# Side-chain replacements in a minibinder against an HU family DNA-binding protein

The target was an HU family DNA-binding protein from Candidatus Saccharibacteria.

Target sequence: MTLKYKSVKLKNPAKPTEPAKYYARESESGRINLPELADNIARHSTTVSKTDIQAVLTILGEELASLLAKGHSVHLGELGYFHVTLKSKGVAEEKDVNPSLIEEAKVRFVAGSVLEKEIKNAKFEKAAEPKKETPTPKPGA

Starting binder sequence: SRLVRAYERAFREGIAAARSPEERRRIERLQRSFREDIRRYGSSDGQALVQGMILLLLAVRSGLRPLARRLLAVVRRARS

Backbone model:
């Protein structure tokens, strides 16, 4: 299993006098849409059709959204779990904690061991660069 | 709940229809996992439906035809 990476040049905004550095960043090998995922699953069985699998995947997404909106975490066994986190302003005293402090609710996923194991053993390969080169830059930087 | 009982029936029938001792053991392992998840996270209709759909996808991916067919039937009835 091989993960693709690309080179990016970044400057640390907290340390503007230090020179920019180059980092490896993730590079997608492709995107799988819902019909393609359903087909990939269905090819392992002659009993359950792609259409049935796609319907199940759609319903799963709808049910996850409903449960998360009710404040549940949703556990998918070895795949991991979904939950909601809050971002809040701070106040000095507990008695002043109230809903107006809440800036954001976000859905988060915590990957389970099945997914993490596959990624942990991956090899890395540089992605082919597109022919658009960002000139290095920074005449004004 | 009625949905949990329907899954339990599907597991019993899938185990009885297993095509080999190895397939039976794999179905039984999924049944134990399902029971543990329900115990830990509850048996509300929504949670049970999500768990059943995940088990269906795993059964299909693993080629467990006796279980996959029966789980599909439960999930389809739960939608209607």

All structures and effects described here were predicted by computation, and none was measured experimentally.

## Design 1: p.Gln47Glu and p.Leu57Met

In the starting binder, the initial lead, helix 3 residue Gln47 grazed target Leu67, Val74 and His75, while Leu57 lay against target Ile41, Ile53, Val56 and Leu57. The variant was annotated as affinity-lowering in the prediction and was dropped. Met57 kept the same partners, Glu47 skimmed target Leu67 and His72, and binder Arg79 gained a salt bridge to target Glu62. Methionine's flexibility, or a charge near hydrophobic residues, may have been the cost.

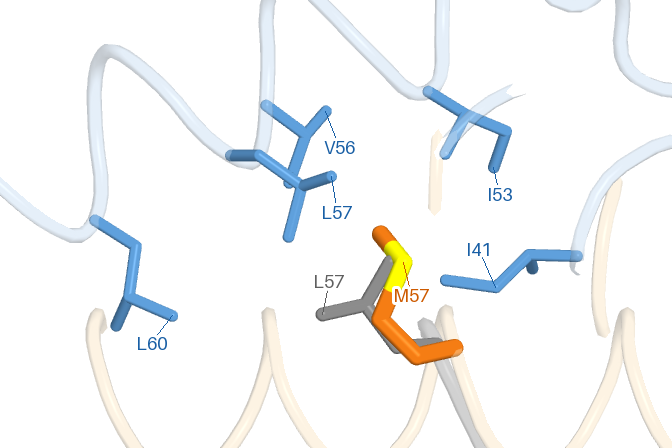
Position of p.Leu57Met among target Ile41, Ile53, Val56, Leu57 and Leu60, with the old side chain gray, the new one orange and target residues blue. These views use one predicted model apiece and draw its polar contacts as dashes; the text counts only contacts that most of the models share.

## Design 2: p.Arg61Ser and p.Val75Tyr

Binder Arg61 rested on target His44, and Val75 in helix 4 only brushed target Val56. Under these replacements, predicted affinity moved downward. Ser61 made a backbone hydrogen bond with target His44, and Tyr75 reached target Val56 and Ile59, but binder Leu56 and Leu57 lost hydrophobic contacts. The bulky ring may have displaced helix 3.

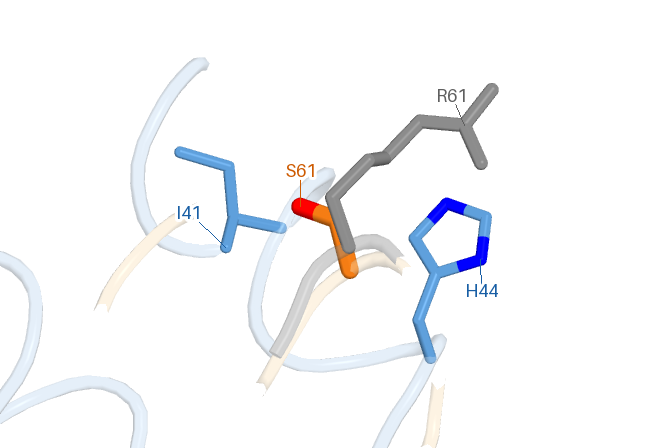
p.Arg61Ser beside target Ile41 and His44.

## Design 3: p.Ile54Leu and p.Leu57Ile

Binder Ile54 contacted target Leu60 and Leu76, one helical turn from the hydrophobic cluster around binder Leu57. The predicted binding verdict was a worsening. Leu54 exchanged target Leu60 for Leu79, and Ile57 lost target Ile53. Because both replacements preserved size and hydrophobicity, side-chain branching probably mattered here.

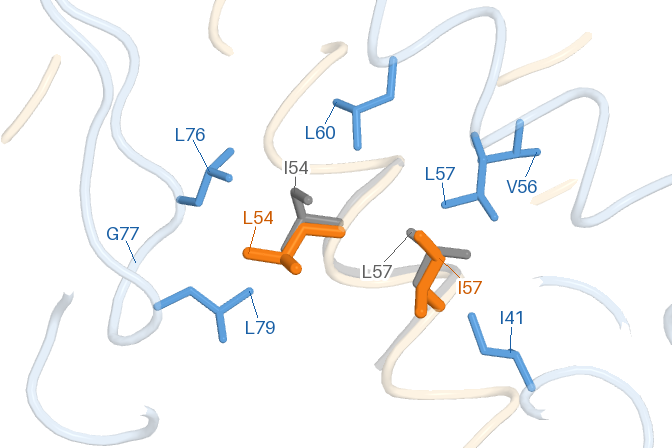
p.Leu57Ile and p.Ile54Leu with target Ile41, Val56, Leu57, Leu60, Leu76 and Leu79.

## Design 4: p.Gln47Asn and p.Val60Ala

Binder Gln47 had only glancing contacts, whereas Val60 sat against target Ile41, Val48 and Ile53. After both were shortened, computed affinity held, and the lead was unchanged. Asn47 remained peripheral, Ala60 retained only target Val48, and binder Leu57 lost target Ile41. A new contact between binder Leu49 and target Glu63 may have partly compensated.

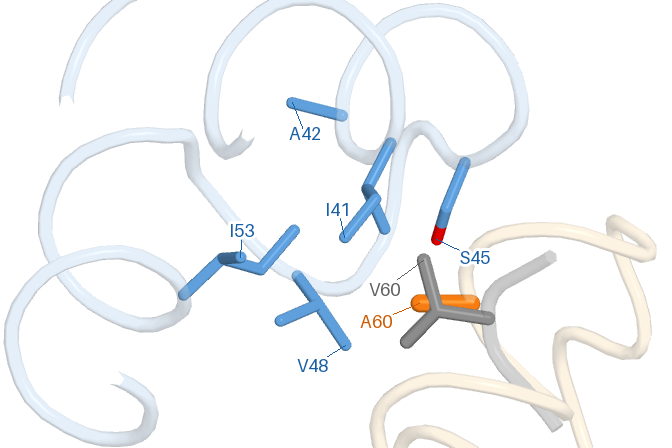
p.Val60Ala near target Ile41, Ser45, Val48 and Ile53.

## Design 5: p.Gln51Leu and p.Met53Phe

In helix 3, binder Gln51 skimmed target His75, and Met53 covered target Val56, Ile59 and Leu60. Relative to the current lead, the variant was predicted to be an equivalent binder, and it was not retained. Leu51 engaged target Leu76 and Phe53 kept the methionine's partners, but binder Ile54 lost target Leu60. Gains and losses possibly cancelled.

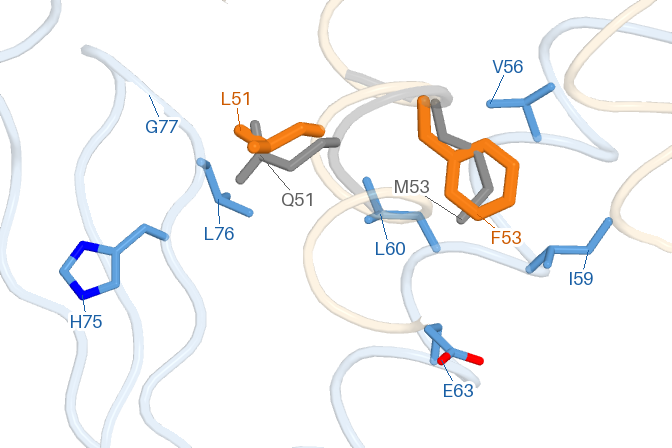
p.Met53Phe and p.Gln51Leu with target Val56, Ile59, Leu60, His75 and Leu76.

## Design 6: p.Val60Pro and p.Arg65Lys

Binder Val60 adjoined target Ile41, Val48 and Ile53, while Arg65 in helix 4 lightly touched the target's Ser45–Thr47 loop. The variant was annotated as strongly affinity-lowering in the prediction. The complex could not be modelled reliably. Proline, which cannot donate a helical backbone hydrogen bond, was the likelier cause, although it was not tested alone.

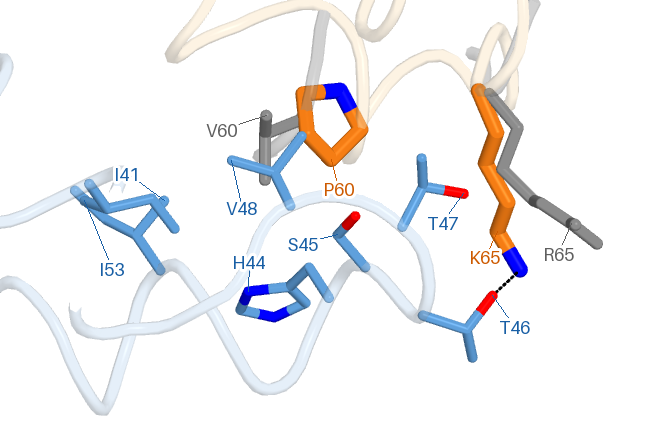
p.Val60Pro and p.Arg65Lys near target Ile41, Ile53 and the His44–Val48 segment.

## Design 7: p.Tyr41Ser and p.Arg61Met

Binder Tyr41 in helix 2 leaned on target His75, and Arg61 on target His44. Under these replacements, modelled affinity did not move appreciably, and the lead stood. Ser41 nearly lost its partner, while Met61 contacted target Ile41 and His44, with a backbone hydrogen bond to the latter. Binder Gln47 also bonded to the backbone of target Ser73. These additions may have offset the missing ring.

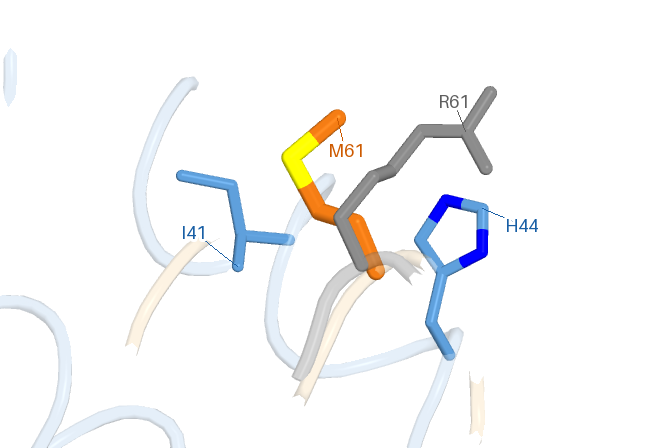
p.Arg61Met beside target Ile41 and His44.

## Design 8: p.Asp37Phe and p.Tyr41Arg

Both binder positions faced a target strand, Asp37 grazing Gly77 and Tyr41 contacting His75. The predicted binding verdict was steady, and neither replacement was kept. Phe37 and Arg41 both lay against target His75, and the arginine also hydrogen-bonded to it. Together they appeared to do about as much as the tyrosine had.

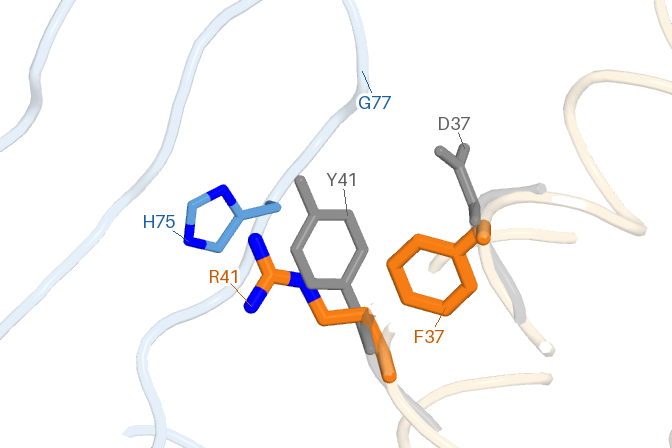
p.Tyr41Arg and p.Asp37Phe beside target His75 and Gly77.

## Design 9: p.Val50Ile and p.Gln51Leu

Binder Val50 touched target Leu60 and Glu63, and Gln51 only skirted target His75. As a result of the replacements, predicted affinity increased, and this design became the current lead. Ile50 additionally reached target Val74, and Leu51 met target Leu76, plausibly burying more of the hydrophobic strand surface. Leu51 had brought no net gain alongside Phe53, so Ile50 or the combination may have been responsible.

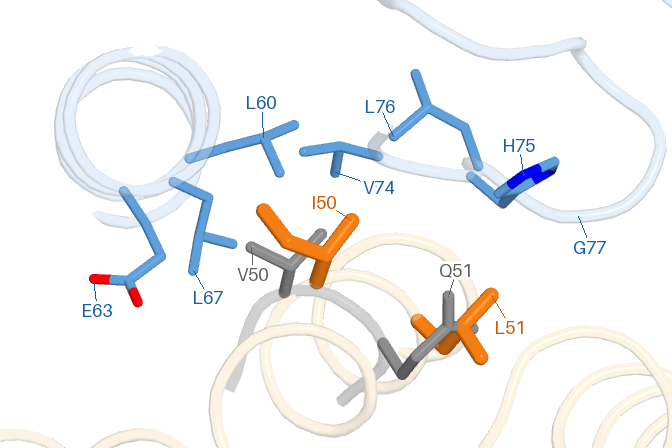
p.Val50Ile and p.Gln51Leu with target Leu60, Glu63, Leu67, Val74 and Leu76.

## Design 10: p.Tyr41Arg and p.Leu57Ala

In the current lead, binder Tyr41 contacted target His75, and Leu57 nestled among target Ile53, Val56 and Leu57. Relative to that lead, the variant was predicted to be a much poorer binder. No dependable binding arrangement emerged. Since Arg41 had been tolerated in design 8, albeit with Phe37, a cavity left by Ala57 was the more probable explanation.

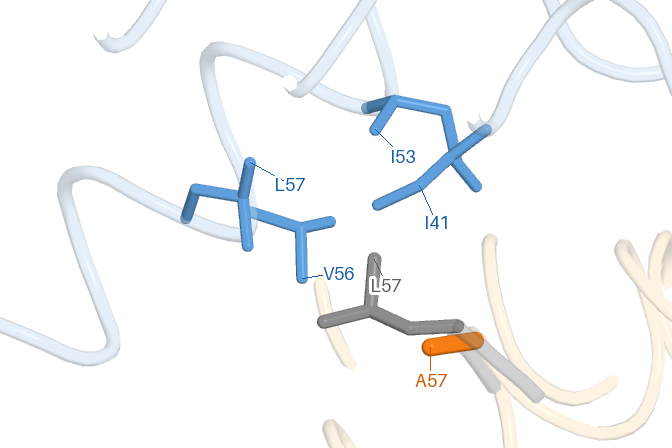
p.Leu57Ala among target Ile41, Ile53, Val56 and Leu57.

## Design 11: p.Met53Gln and p.Leu72Met

Binder Met53 lay across target Val56, Ile59 and Leu60, and Leu72 in helix 4 met target Val48 and Asp52. The variant was annotated as sharply affinity-lowering in the model. Gln53 kept the same neighbors, and Met72 even added target Val56. The likely penalty was burial of a polar amide against side chains unable to hydrogen-bond with it, though a contribution from Met72 was not excluded.

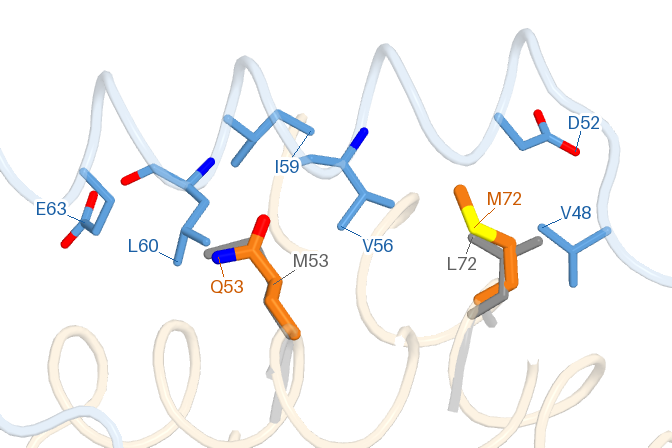
p.Met53Gln and p.Leu72Met with target Val48, Asp52, Val56, Ile59 and Leu60.

## Design 12: p.Ile38Leu and p.Arg61Lys

Binder Ile38 in helix 2 had no stable target contact, while Arg61 now both touched and hydrogen-bonded to target His44. Under these replacements, predicted affinity moved upward, and both were carried forward. Leu38 still lacked a consistent partner, and Lys61 bonded instead to the backbone of target Asn40. That bond may have helped, as may an indirect effect of Leu38 on the binder's fold.

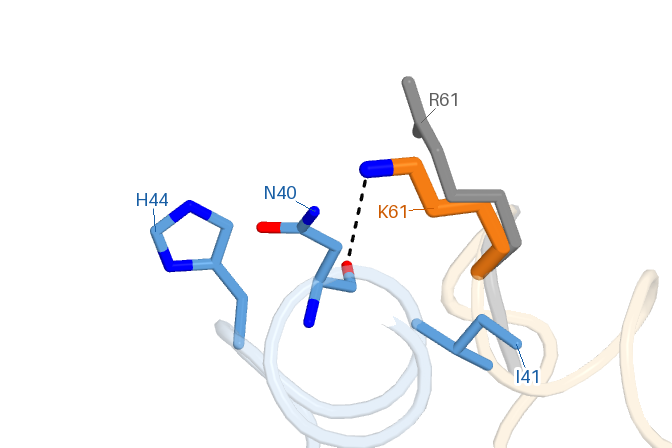
p.Arg61Lys near target Asn40, Ile41 and His44.

## Design 13: p.Leu49His and p.Arg76Tyr

Binder Leu49 rested against target Glu63, and Arg76 in helix 4 formed a salt bridge with target Asp52. The predicted binding verdict was an improvement, making this design the current lead. His49 stayed on target Glu63, Tyr76 both hydrogen-bonded to and lay against target Asp52, and binder Ile50 gained target Leu76. Histidine may have suited its acidic neighbor better than leucine, and tyrosine offered a rigid surface along with a hydrogen-bond donor. Their contributions were not separated.

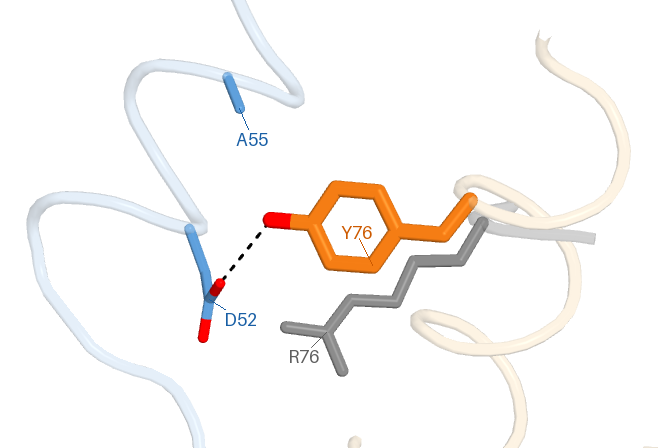
p.Arg76Tyr beside target Asp52 and Ala55.

## Design 14: p.Arg69Leu and p.Leu72Ile

Along helix 4, binder Arg69 touched target Thr47, and Leu72 touched target Val48 and Asp52. With these replacements, expected affinity held, so the lead was unchanged. Leu69 preserved the threonine contact, suggesting that it required no charge. Ile72 traded target Val48 for Val56, apparently an even hydrophobic exchange.

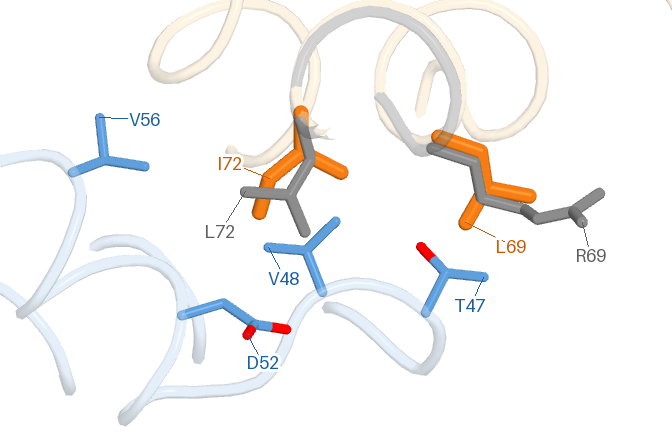
p.Leu72Ile and p.Arg69Leu with target Thr47, Val48, Asp52 and Val56.

## Design 15: p.Lys61Glu and p.Arg65Tyr

Binder Lys61 bonded to the backbone of target Asn40, while Arg65 hydrogen-bonded to target Thr46 and rested on Thr47. Relative to the current lead, the variant was modelled as an equivalent binder and was set aside. Glu61 merely brushed target Ile41, but Tyr65 contacted target Ser45 and Thr47 and bonded to the His44 backbone. Either the tyrosine compensated or the lysine's bond mattered little.

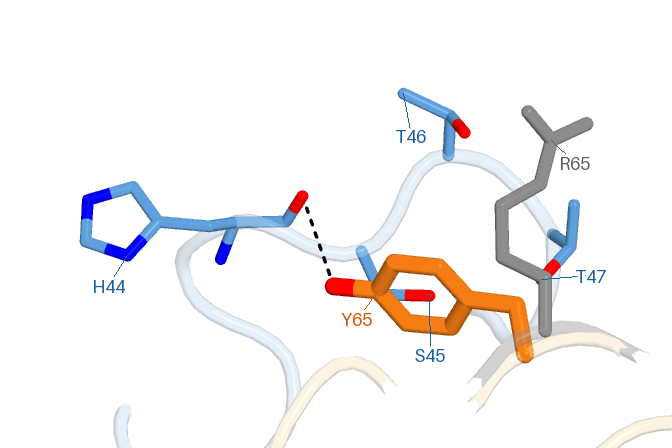
p.Arg65Tyr along target His44, Ser45, Thr46 and Thr47.

## Design 16: p.Gln47Leu and p.Ala68Ile

In the current lead, binder Gln47 hydrogen-bonded to the backbone of target His75, and Ala68 in helix 4 grazed target Val48. The variant was annotated as affinity-lowering in the calculation. Leu47 could not form that bond, and Ile68 met target Thr47. Despite gains elsewhere, binder Ile50, Leu57 and Val60 all lost hydrophobic contacts. The missing bond or the added bulk may have shifted helix 3.

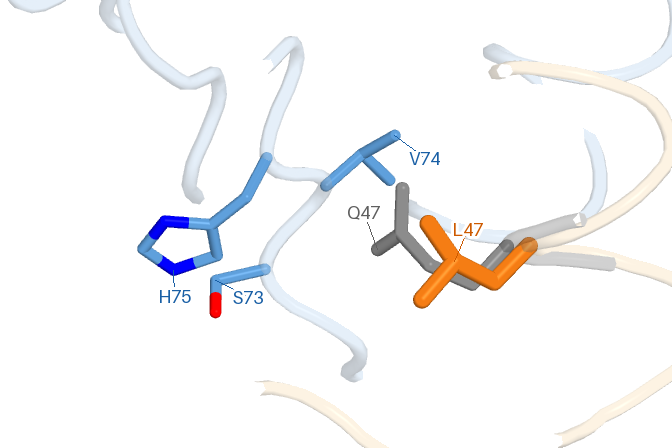
p.Gln47Leu beside target Ser73, Val74 and His75.

## Design 17: p.Ile50Ala and p.Met53Leu

Binder Ile50 was by then surrounded by target Leu60, Glu63, Leu64, Leu67, Val74 and Leu76, while Met53 covered target Val56, Ile59 and Leu60. Under these replacements, computed affinity moved downward, and the design was discarded. Leu53 kept its partners, but Ala50 was left with only faint contacts, and binder Ile54 lost target Leu79. An underfilled pocket at position 50 was the simplest interpretation.

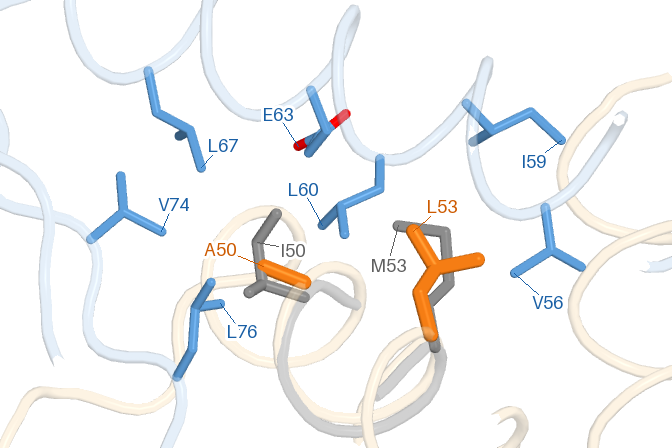
p.Ile50Ala and p.Met53Leu with target Val56, Ile59, Leu60, Leu67, Val74 and Leu76.

## Design 18: p.Val60Ile and p.Leu72Asn

Binder Val60 contacted target Ile41, Val48 and Ile53, and Leu72 contacted target Val48 and Asp52. The predicted binding verdict was a worsening, and the lead stood. Ile60 added target Ser45 and Asn72 bonded to target Asp52, but binder Lys61 and Tyr76 lost their hydrogen bonds, and binder Leu57 lost target Ile53. Crowding by Ile60, or competition between Asn72 and Tyr76 for the aspartate, could have explained the decline.

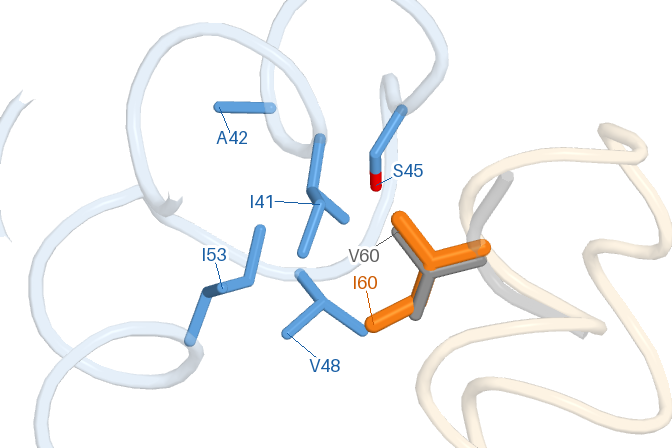
p.Val60Ile near target Ile41, Ser45, Val48 and Ile53.

## Final design

Design 13 was the best overall, carrying p.Ile38Leu, p.Leu49His, p.Val50Ile, p.Gln51Leu, p.Arg61Lys and p.Arg76Tyr. Its interface was modelled with confidence, and it was predicted to bind far better than the starting binder.

Final binder sequence: SRLVRAYERAFREGIAAARSPEERRRIERLQRSFREDLRRYGSSDGQAHILGMILLLLAVKSGLRPLARRLLAVVYRARS

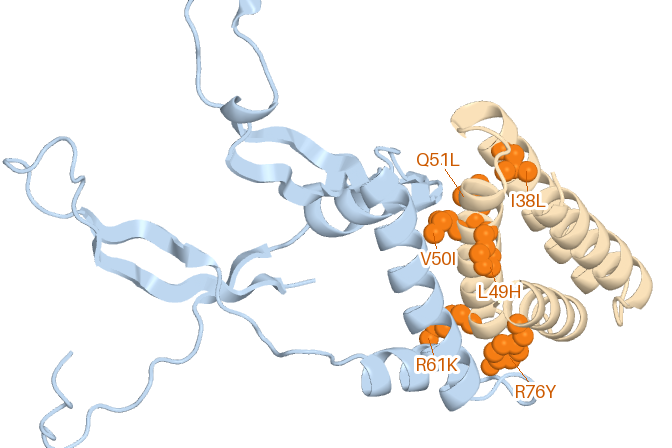
The final complex, with the target pale blue, the binder pale orange and side chains differing from the start as orange spheres.

## What the predictions favored

Although replacements were always paired, the predictions pointed to a hydrophobic face on binder helix 3 as the core of the interface. They favored isoleucine at position 50, between the target's Leu60 helix and Val74 strand, and leucine at 51, against target Leu76. Position 53 needed a nonpolar side chain such as methionine or phenylalanine over target Val56, Ile59 and Leu60. Ile54, Leu57 and Val60 were best left in place, and leucine or isoleucine suited position 72.

Around this core, the predictions favored hydrogen-bonding residues: binder Gln47 at the backbone of target His75, His49 beside target Glu63, and Tyr76 on target Asp52. Binder positions 41, 61, 65 and 69 accepted varied chemistry.

The changes to avoid, on the same computed evidence, were proline within helix 3, alanine at 50 or 57, polar amides at 53 or 72, and possibly added bulk at 68 or 75. Extra contacts at the edge were no guarantee of a predicted gain, particularly when the hydrophobic core loosened.